# Side-chain substitutions in a minibinder against PilZ

A binder that covers a nonpolar surface must also deal with the polar groups around it. Burying hydrocarbon releases water favorably, but burying a carboxylate or a backbone amide is costly unless it finds a new partner. The site on the pilus assembly protein PilZ, from Gammaproteobacteria, posed this problem: aliphatic and aromatic side chains lay on its strands and loops, among acidic residues, glutamines and exposed backbone.

Target sequence: MVDNDRRVHSRTALSAKVKVVHEQFGEFVFSTRDISDGGVFIVLNDEPFAPQLGDKVTVQVQGLPVPAPTLDMVVVRQTNDGFGLQFDQNDE

Starting design, a helical minibinder of 65 residues: PEEIEEELYDLFLRIVEEVREDEELDEDTKRNIIIAGSFTILARLRRAGNRELIRRLLRFLRRIL

A model of the two together, with the target as the first chain:
Amino acid sequence: MVDNDRRVHSRTALSAKVKVVHEQFGEFVFSTRDISDGGVFIVLNDEPFAPQLGDKVTVQVQGLPVPAPTLDMVVVRQTNDGFGLQFDQNDE
Amino acid sequence: PEEIEEELYDLFLRIVEEVREDEELDEDTKRNIIIAGSFTILARLRRAGNRELIRRLLRFLRRIL
């Protein structure tokens, strides 16, 4: 009996180039790794981008024939590999 | 309320199919359009708290991406 395959129901592999804008660090282009019910995971590179949990950013998918909409997101998770961003829900 | 969100989801699905069938766009551009649209609608569905449509969207994306 093998019950080690815990389903990550909310994660879907999804790689896209996104522009992330942070008020302190500026603008960066990163790749996503996955999307979930709450947001996306961003893969870090060697860029000097080190936000704190709770920091707000805007995110914009790149590579469209016209500029994509910008989306407000919040840093909710940090690992050695990158950052988890959550769609901003501050509107009640 | 939920009817509006289902209409938006249906519209998104129609746009995806039209984009996928477009013979003028390259594959990377098609993918980027679909991803941008999915981020936009996911943000709306989260704001509305529509967990059923969120699950539906993620299942759909797993199928096509």
């Amino acid at each position: 009996m093998v019950d080690n395959d815990r389903r990550v129901h909310s994660r879907t592999a999804l790689s896209a180039k996104v522009k992330v804008v942070h008020e302190q660090f500026g603008e960066f282009v990163f790749s996503t790794r996955d999307i979930s019910d709450g947001g996306v995971f961003i893969v870090l590179n060697d860029e000097p981008f080190a936000p704190q949990l709770g920091d707000k950013v805007t995110v914009q998918v790149q590579g469209l024939p016209v500029p994509a909409p910008t989306l407000d997101m919040v840093v909710v998770r940090q690992t050695n590999d990158g950052f988890g961003l959550q769609f901003d829900q501050n509107d009640e | 309320p939920e009817e509006i969100e289902e209409e938006l989801y249906d519209l998104f699905l129609r746009i995806v199919e039209e984009v996928r069938e477009d013979e003028e766009l390259d594959e990377d551009t098609k993918r980027n359009i679909i991803i941008a649209g999915s981020f936009t609608i996911l943000a709306r569905l989260r704001r509305a708290g529509n967990r059923e449509l969120i699950r539906r969207l993620l299942r759909f994306l797993r199928r096509i991406l």

All structures and binding outcomes here were predictions, with no experimental measurements behind them. In each round, a script made substitutions in the working design, meaning the best design so far, and only improvements were carried forward.

## Round 1: R31E/L61Y/L65V

In simulations of the complex, the R31E/L61Y/L65V variant was predicted to bind far less favorably than the starting design, and it was dropped. On helix 2, binder R31 had hydrogen-bonded to the backbone of target S15, whereas E31 formed a salt bridge with target R7 and touched L14. On helix 3, the larger Y61 hydrogen-bonded to the backbone of target L14, while the terminal V65 made a backbone hydrogen bond with target T12.

Meanwhile, binder T29 and I33 lost target P65, and binder I35 lost target V61. The new polar contacts may have come at the expense of nonpolar packing along helix 2, though no single substitution could be blamed.

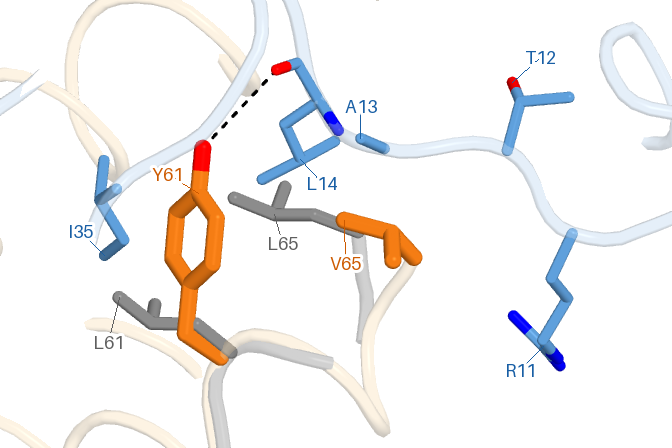
L65V and L61Y near target T12, A13, L14 and I35, with the old binder laid onto the new pose, old side chains in gray, new ones in orange and target residues in blue. In every panel, a dashed line is a polar contact in that particular model; the text counts only contacts that most of the models share.

## Round 2: F39L/L42K/R47P

Given F39L/L42K/R47P, the model expected greatly diminished binding, so the starting design stayed. Binder F39 had nestled among target L14, I35, V40, V61 and L71, binder L42 had rested on target I35 and F87, and binder R47 had only grazed the target.

The variant could not be placed reliably, leaving no new contacts to interpret. Each change to helix 2 carried a plausible cost: leucine offered less surface than phenylalanine, lysine brought charge to a nonpolar patch, and proline removed a helical hydrogen-bond donor.

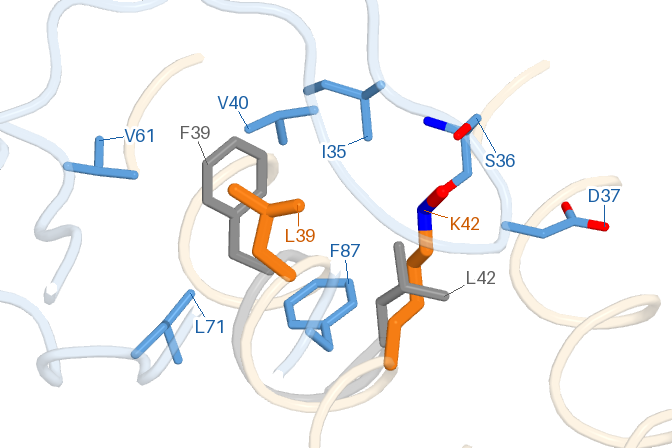
F39L and L42K, with target I35, V40, V61, L71 and F87.

## Round 3: L58R

With L58R, predicted binding remained about level with the working design, and leucine was retained. On helix 3, L58 had touched target S36 and D37. Arginine kept these neighbors, formed a salt bridge with target D37, and hydrogen-bonded to target T12 and the backbone of S10. These bonds may only have repaid the cost of desolvating and ordering a long, charged side chain.

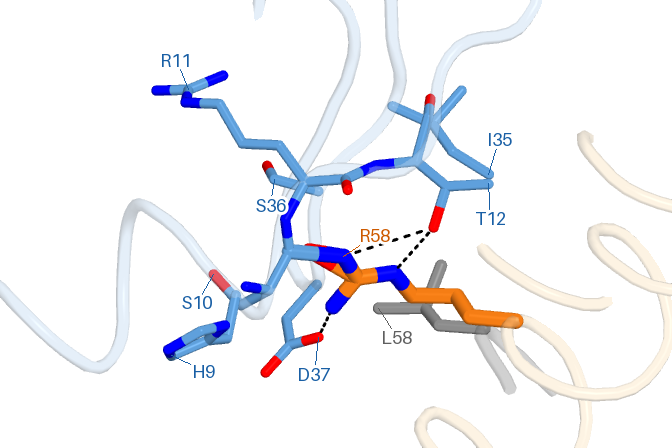
L58R, with target S10, R11, T12, S36 and D37.

## Round 4: L25Y

In this binder, L25Y did not appreciably alter modelled binding and was not kept. L25, in a binder loop, had made no lasting contact, while tyrosine reached target P65. Aromatic rings often pair well with proline, but this peripheral contact apparently added little.

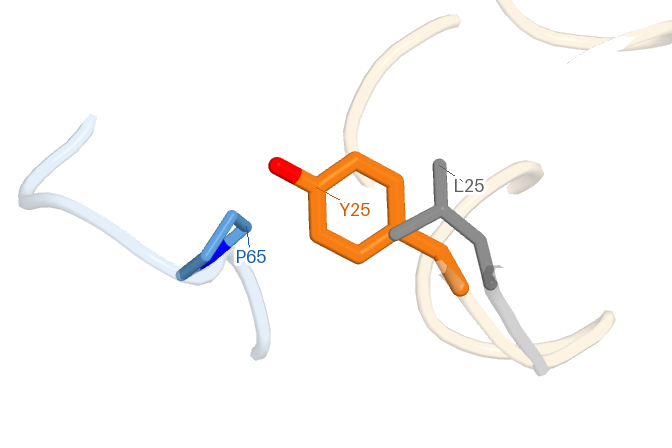
L25Y beside target P65.

## Round 5: L42A

The model predicted that L42A boosted binding, and it entered the working design. On helix 2, leucine had contacted target I35 and F87, while alanine touched only F87. Binder L58 gained a hydrogen bond from its backbone to target T12, and binder R62 gained one to the backbone of target R11, although the backbone of binder R46 lost its bond to target Q89.

A smaller side chain may have let the helices settle more comfortably against the strands. Alanine's strong preference for helices could also have helped.

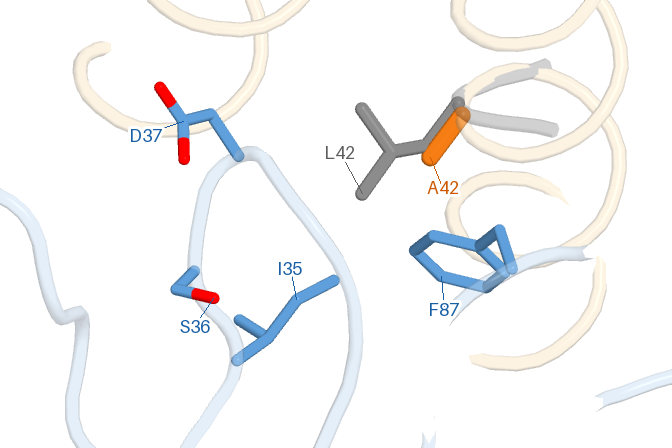
L42A, with target I35, S36, D37 and F87.

## Round 6: I54S

The I54S variant was predicted to bind less favorably than the working design and was set aside. On helix 3, isoleucine had leaned against target D37, whereas serine found no consistent partner. Some contacts appeared elsewhere, including binder F39 with target F87, but binder I35 and F39 both lost target L14, and binder A42 lost target F87. The bulk of isoleucine probably helped to hold the binder in position, even though its target neighbor was acidic.

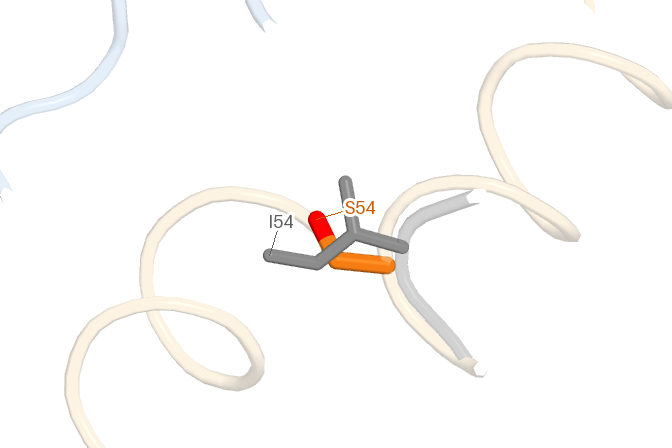
I54S, with the old binder laid onto the new pose and no target residue near enough to draw.

## Round 7: L58R

Given L58R, now alongside A42, the model expected diminished binding, and leucine again stayed. R58 still touched target I35 and S36 and hydrogen-bonded to the backbone of that I35, but it lacked leucine's contact with target D37 and the backbone bond to T12. Binder I35 also lost target V61, and binder F39 lost target L14.

The salt bridge of round 3 did not reappear. The effect of this substitution thus depended on its background, perhaps because L42A had changed how the binder sat.

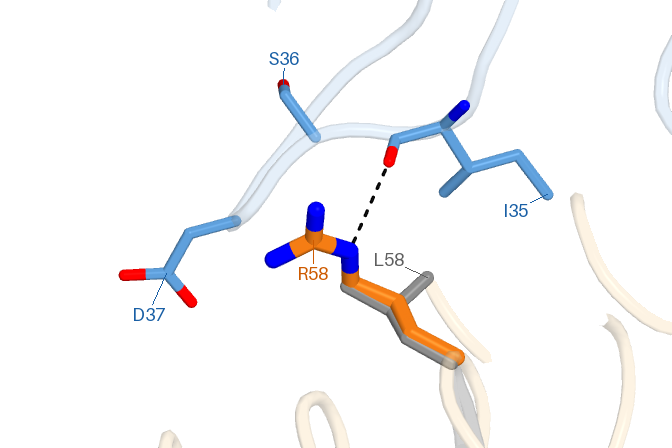
L58R near target I35, S36 and D37, with the old binder laid onto the new pose.

## Round 8: R46F

With R46F, predicted binding improved on the working design, and the substitution was carried forward. On helix 2, arginine had lain against target G38, Q86, F87 and Q89 and hydrogen-bonded to the backbone of F87. Phenylalanine covered the same residues without that bond. Elsewhere, binder L58 lost target D37, and binder L65 lost target L14.

The gain therefore seemed to come from the quality of the packing. A flat, rigid ring could cover glycine and neighboring amides at a lower cost in desolvation and flexibility than arginine.

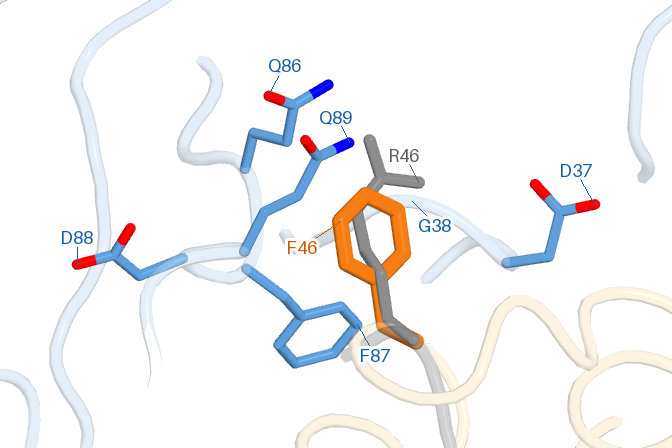
R46F, with target G38, Q86, F87 and Q89.

## Round 9: L25Y/R55H/L58R

In this binder, L25Y/R55H/L58R reduced computed binding, and the set was discarded. Y25 reached target P65, but on helix 3, H55 only brushed target D37, with which R55 had formed a salt bridge. R58 again bonded to the backbone of target I35.

As in round 7, binder I35 lost target V61 and binder F39 lost target L14. The repetition cast suspicion on L58R, though this round alone could not separate the substitutions.

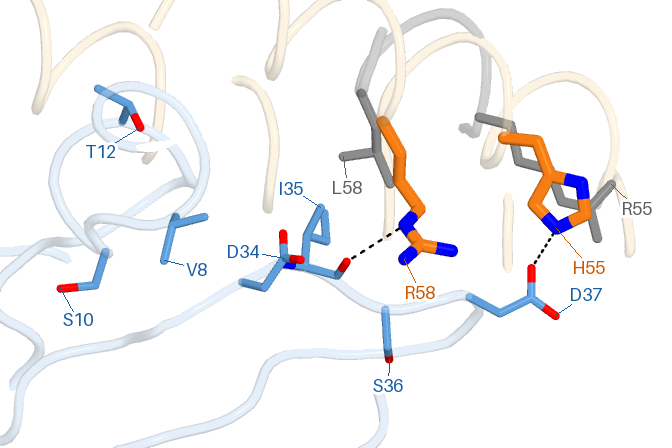
L58R and R55H, with target T12, I35, S36 and D37.

## Round 10: L25Y

The model predicted that L25Y alone left binding essentially unchanged, so it was not adopted. Tyrosine turned the loop's glancing contact with target P65 into closer packing, again without clear benefit. By itself, it did not account for the loss in round 9.

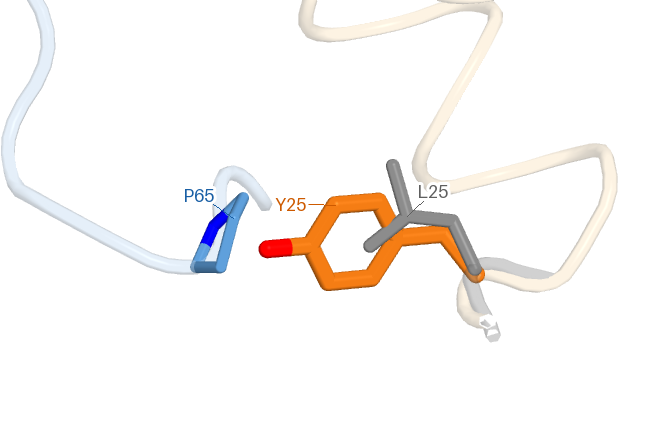
L25Y, with target P65.

## Round 11: I33M

From the simulations, the I33M variant was expected to bind about as favorably as the working design, which kept isoleucine. Both side chains reached from helix 2 to target L64 and P65. This loop seemed to accept a branched or an unbranched nonpolar partner of similar size.

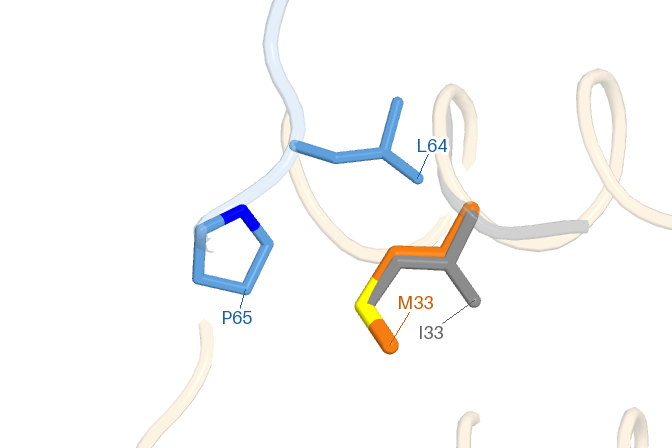
I33M beside target L64 and P65.

## Round 12: R55H

Given R55H, the model expected largely unaltered binding, and arginine remained. Histidine replaced the salt bridge to target D37 with a hydrogen bond, while binder L58 and L65 regained target D37 and L14, respectively. The salt bridge thus appeared dispensable. With L25Y and R55H each neutral alone, L58R became the likeliest cause of the loss in round 9, although a combined effect remained possible.

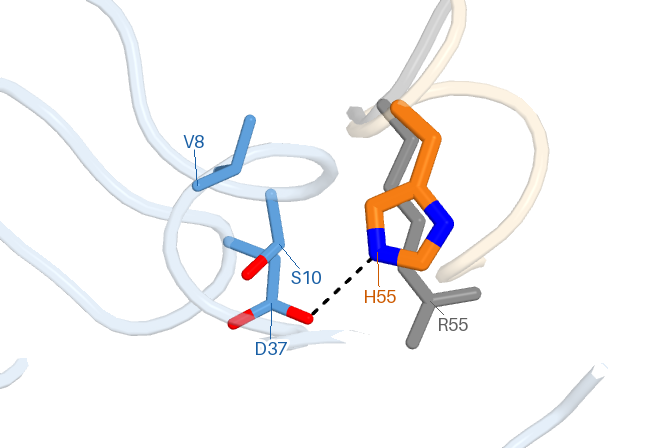
R55H, with target V8, S10 and D37.

## Round 13: P1S/E24R/L25Y

With P1S/E24R/L25Y, predicted binding improved, and all three substitutions joined the working design. Binder positions 1 and 24, both outside the helices, had no persistent target contact before or after. Y25 rested on target P65, just as it had without benefit in round 10.

The contacts did not explain this gain. Reversing the charge at position 24 might have suited the acidic target at long range, or the changes might have altered the binder's own conformation, but none could be credited individually.

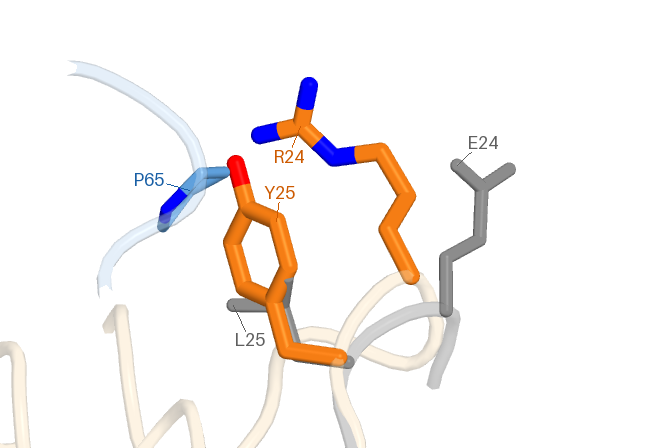
L25Y and E24R, with target P65.

## Round 14: I41V

In this binder, I41V made little difference to modelled binding and was not retained. Neither side chain at this helix 2 position engaged the target. Binder R47 gained a salt bridge with target D91, but such a pair near the end of the target chain was probably too exposed to water to contribute much.

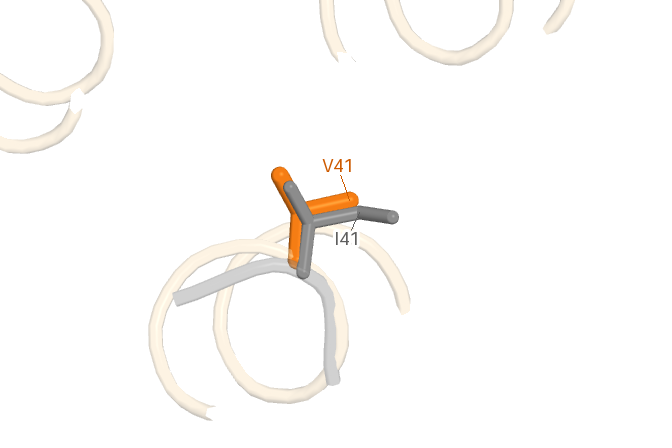
I41V, with no target residue near enough to draw.

## Round 15: F46L

The model predicted that F46L diminished binding, so phenylalanine stayed. Leucine still touched target G38, F87 and Q89 but no longer reached Q86. Binder R51 and R55 also lost contacts with target D37, including the R55 salt bridge, and new packing by binder F39, L58 and L65 evidently did not compensate. Nonpolar character alone seemed insufficient at position 46, where the reach and flatness of a ring probably mattered.

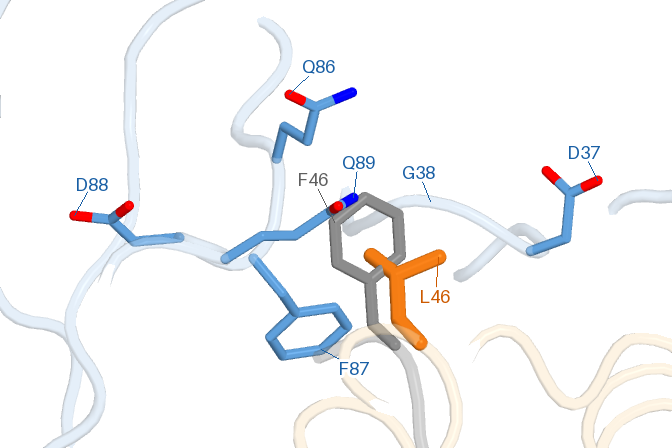
F46L, with target D37, G38, Q86, F87 and Q89.

## Round 16: T40P

In the simulated complex, the T40P variant was predicted to bind less favorably than the working design, and it was rejected. Threonine and proline both merely skimmed target P69 and L71, but the adjacent binder F39 lost target L14 and T32. Proline, lacking a backbone amide hydrogen, probably distorted helix 2 and shifted its neighbor.

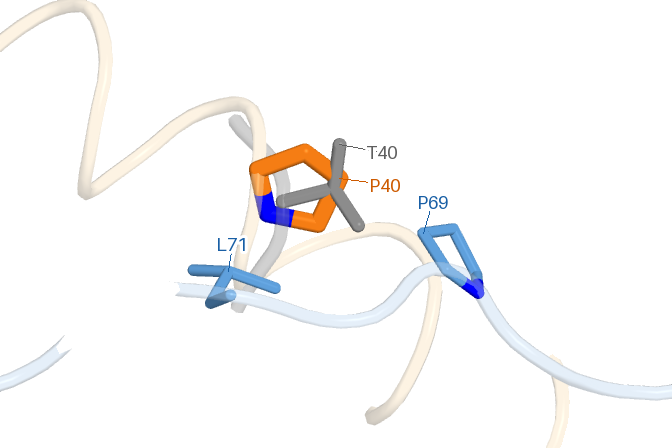
T40P near target P69 and L71.

## Round 17: I35V

Given I35V in the binder, the model expected much the same binding, and isoleucine was kept. Valine, shorter by one carbon, still reached from helix 2 to target L14 and V61 but lost A16. The A16 contact appeared expendable, whereas this position had lost target L14 or V61 in several poorer variants.

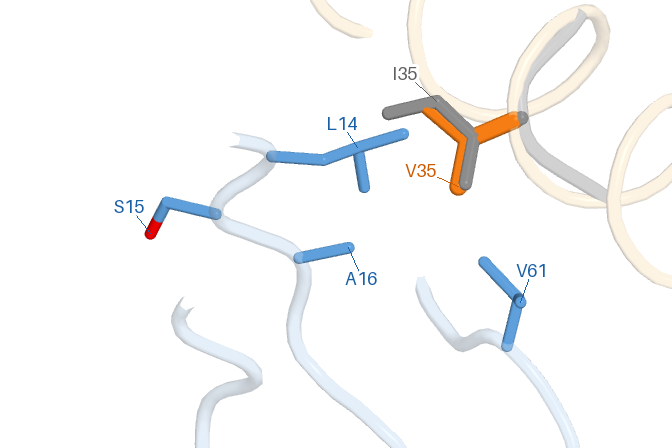
Binder I35V, with target L14, S15, A16 and V61.

## Round 18: F46Y

With F46Y, predicted binding stayed about level, and the working design kept phenylalanine. Tyrosine preserved the packing against target G38, Q86, F87 and Q89 and added a hydrogen bond to Q86. That bond may simply have replaced bonds to water, which supported the inference that the ring was the useful feature.

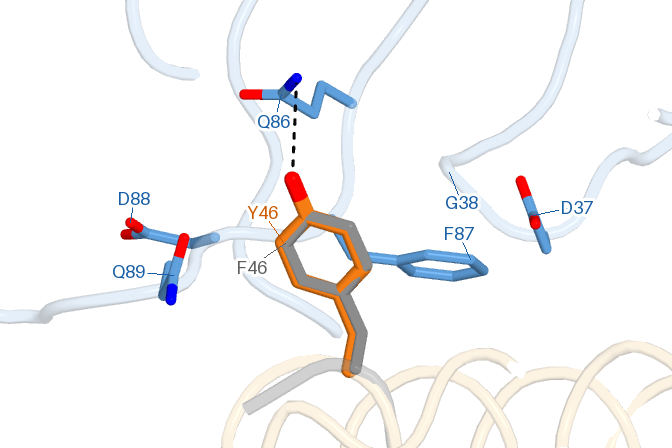
F46Y, with target G38, Q86, F87 and Q89.

## The final design: P1S/E24R/L25Y/L42A/R46F

The best design overall combined the substitutions of rounds 5, 8 and 13. It was predicted to bind far better than the starting design, with a confidently modelled interface.

Final sequence: SEEIEEELYDLFLRIVEEVREDERYDEDTKRNIIIAGSFTIAARLFRAGNRELIRRLLRFLRRIL

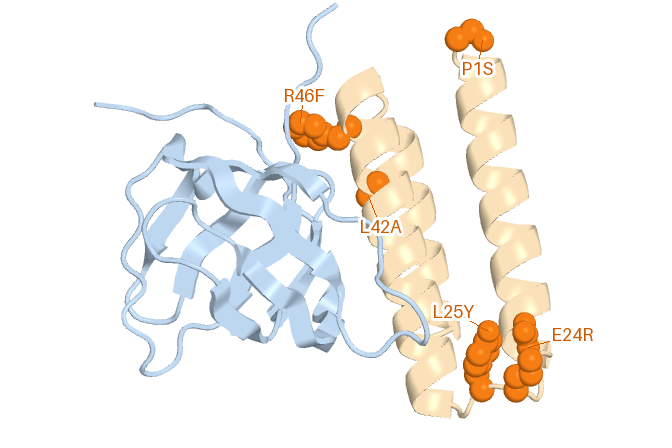
The whole final complex, with the target in pale blue, the binder in pale orange and side chains that differ from the start as orange spheres.

## What the predictions favored against PilZ

The predictions favored an unbroken helix 2 with a largely nonpolar face. Binder F39 sat among target L14, T32, I35, V40, V61 and L71, although it was never varied alone. Binder position 35 accepted isoleucine or valine against target L14 and V61, and position 33 accepted isoleucine or methionine against target L64 and P65. The clearest preferences were a small alanine at binder position 42, beside target F87, and an aromatic ring at position 46, over target G38 and Q86.

At the polar rim, binder R31 and N32 bonded to target backbone, binder R62 bonded to target T12, and binder R51 and R55 paired with target D37, with histidine also tolerated at 55. Even here, the predictions favored aliphatic side chains at binder positions 54 and 58.

They disfavored proline at binder position 40, leucine at 46, serine at 54 and, once A42 was present, arginine at 58, as well as the combinations R31E/L61Y/L65V and F39L/L42K/R47P. Extra hydrogen bonds and salt bridges were no reliable route to better predicted binding, and variants that loosened the packing of helix 2 against target L14 or V61 consistently fared worse.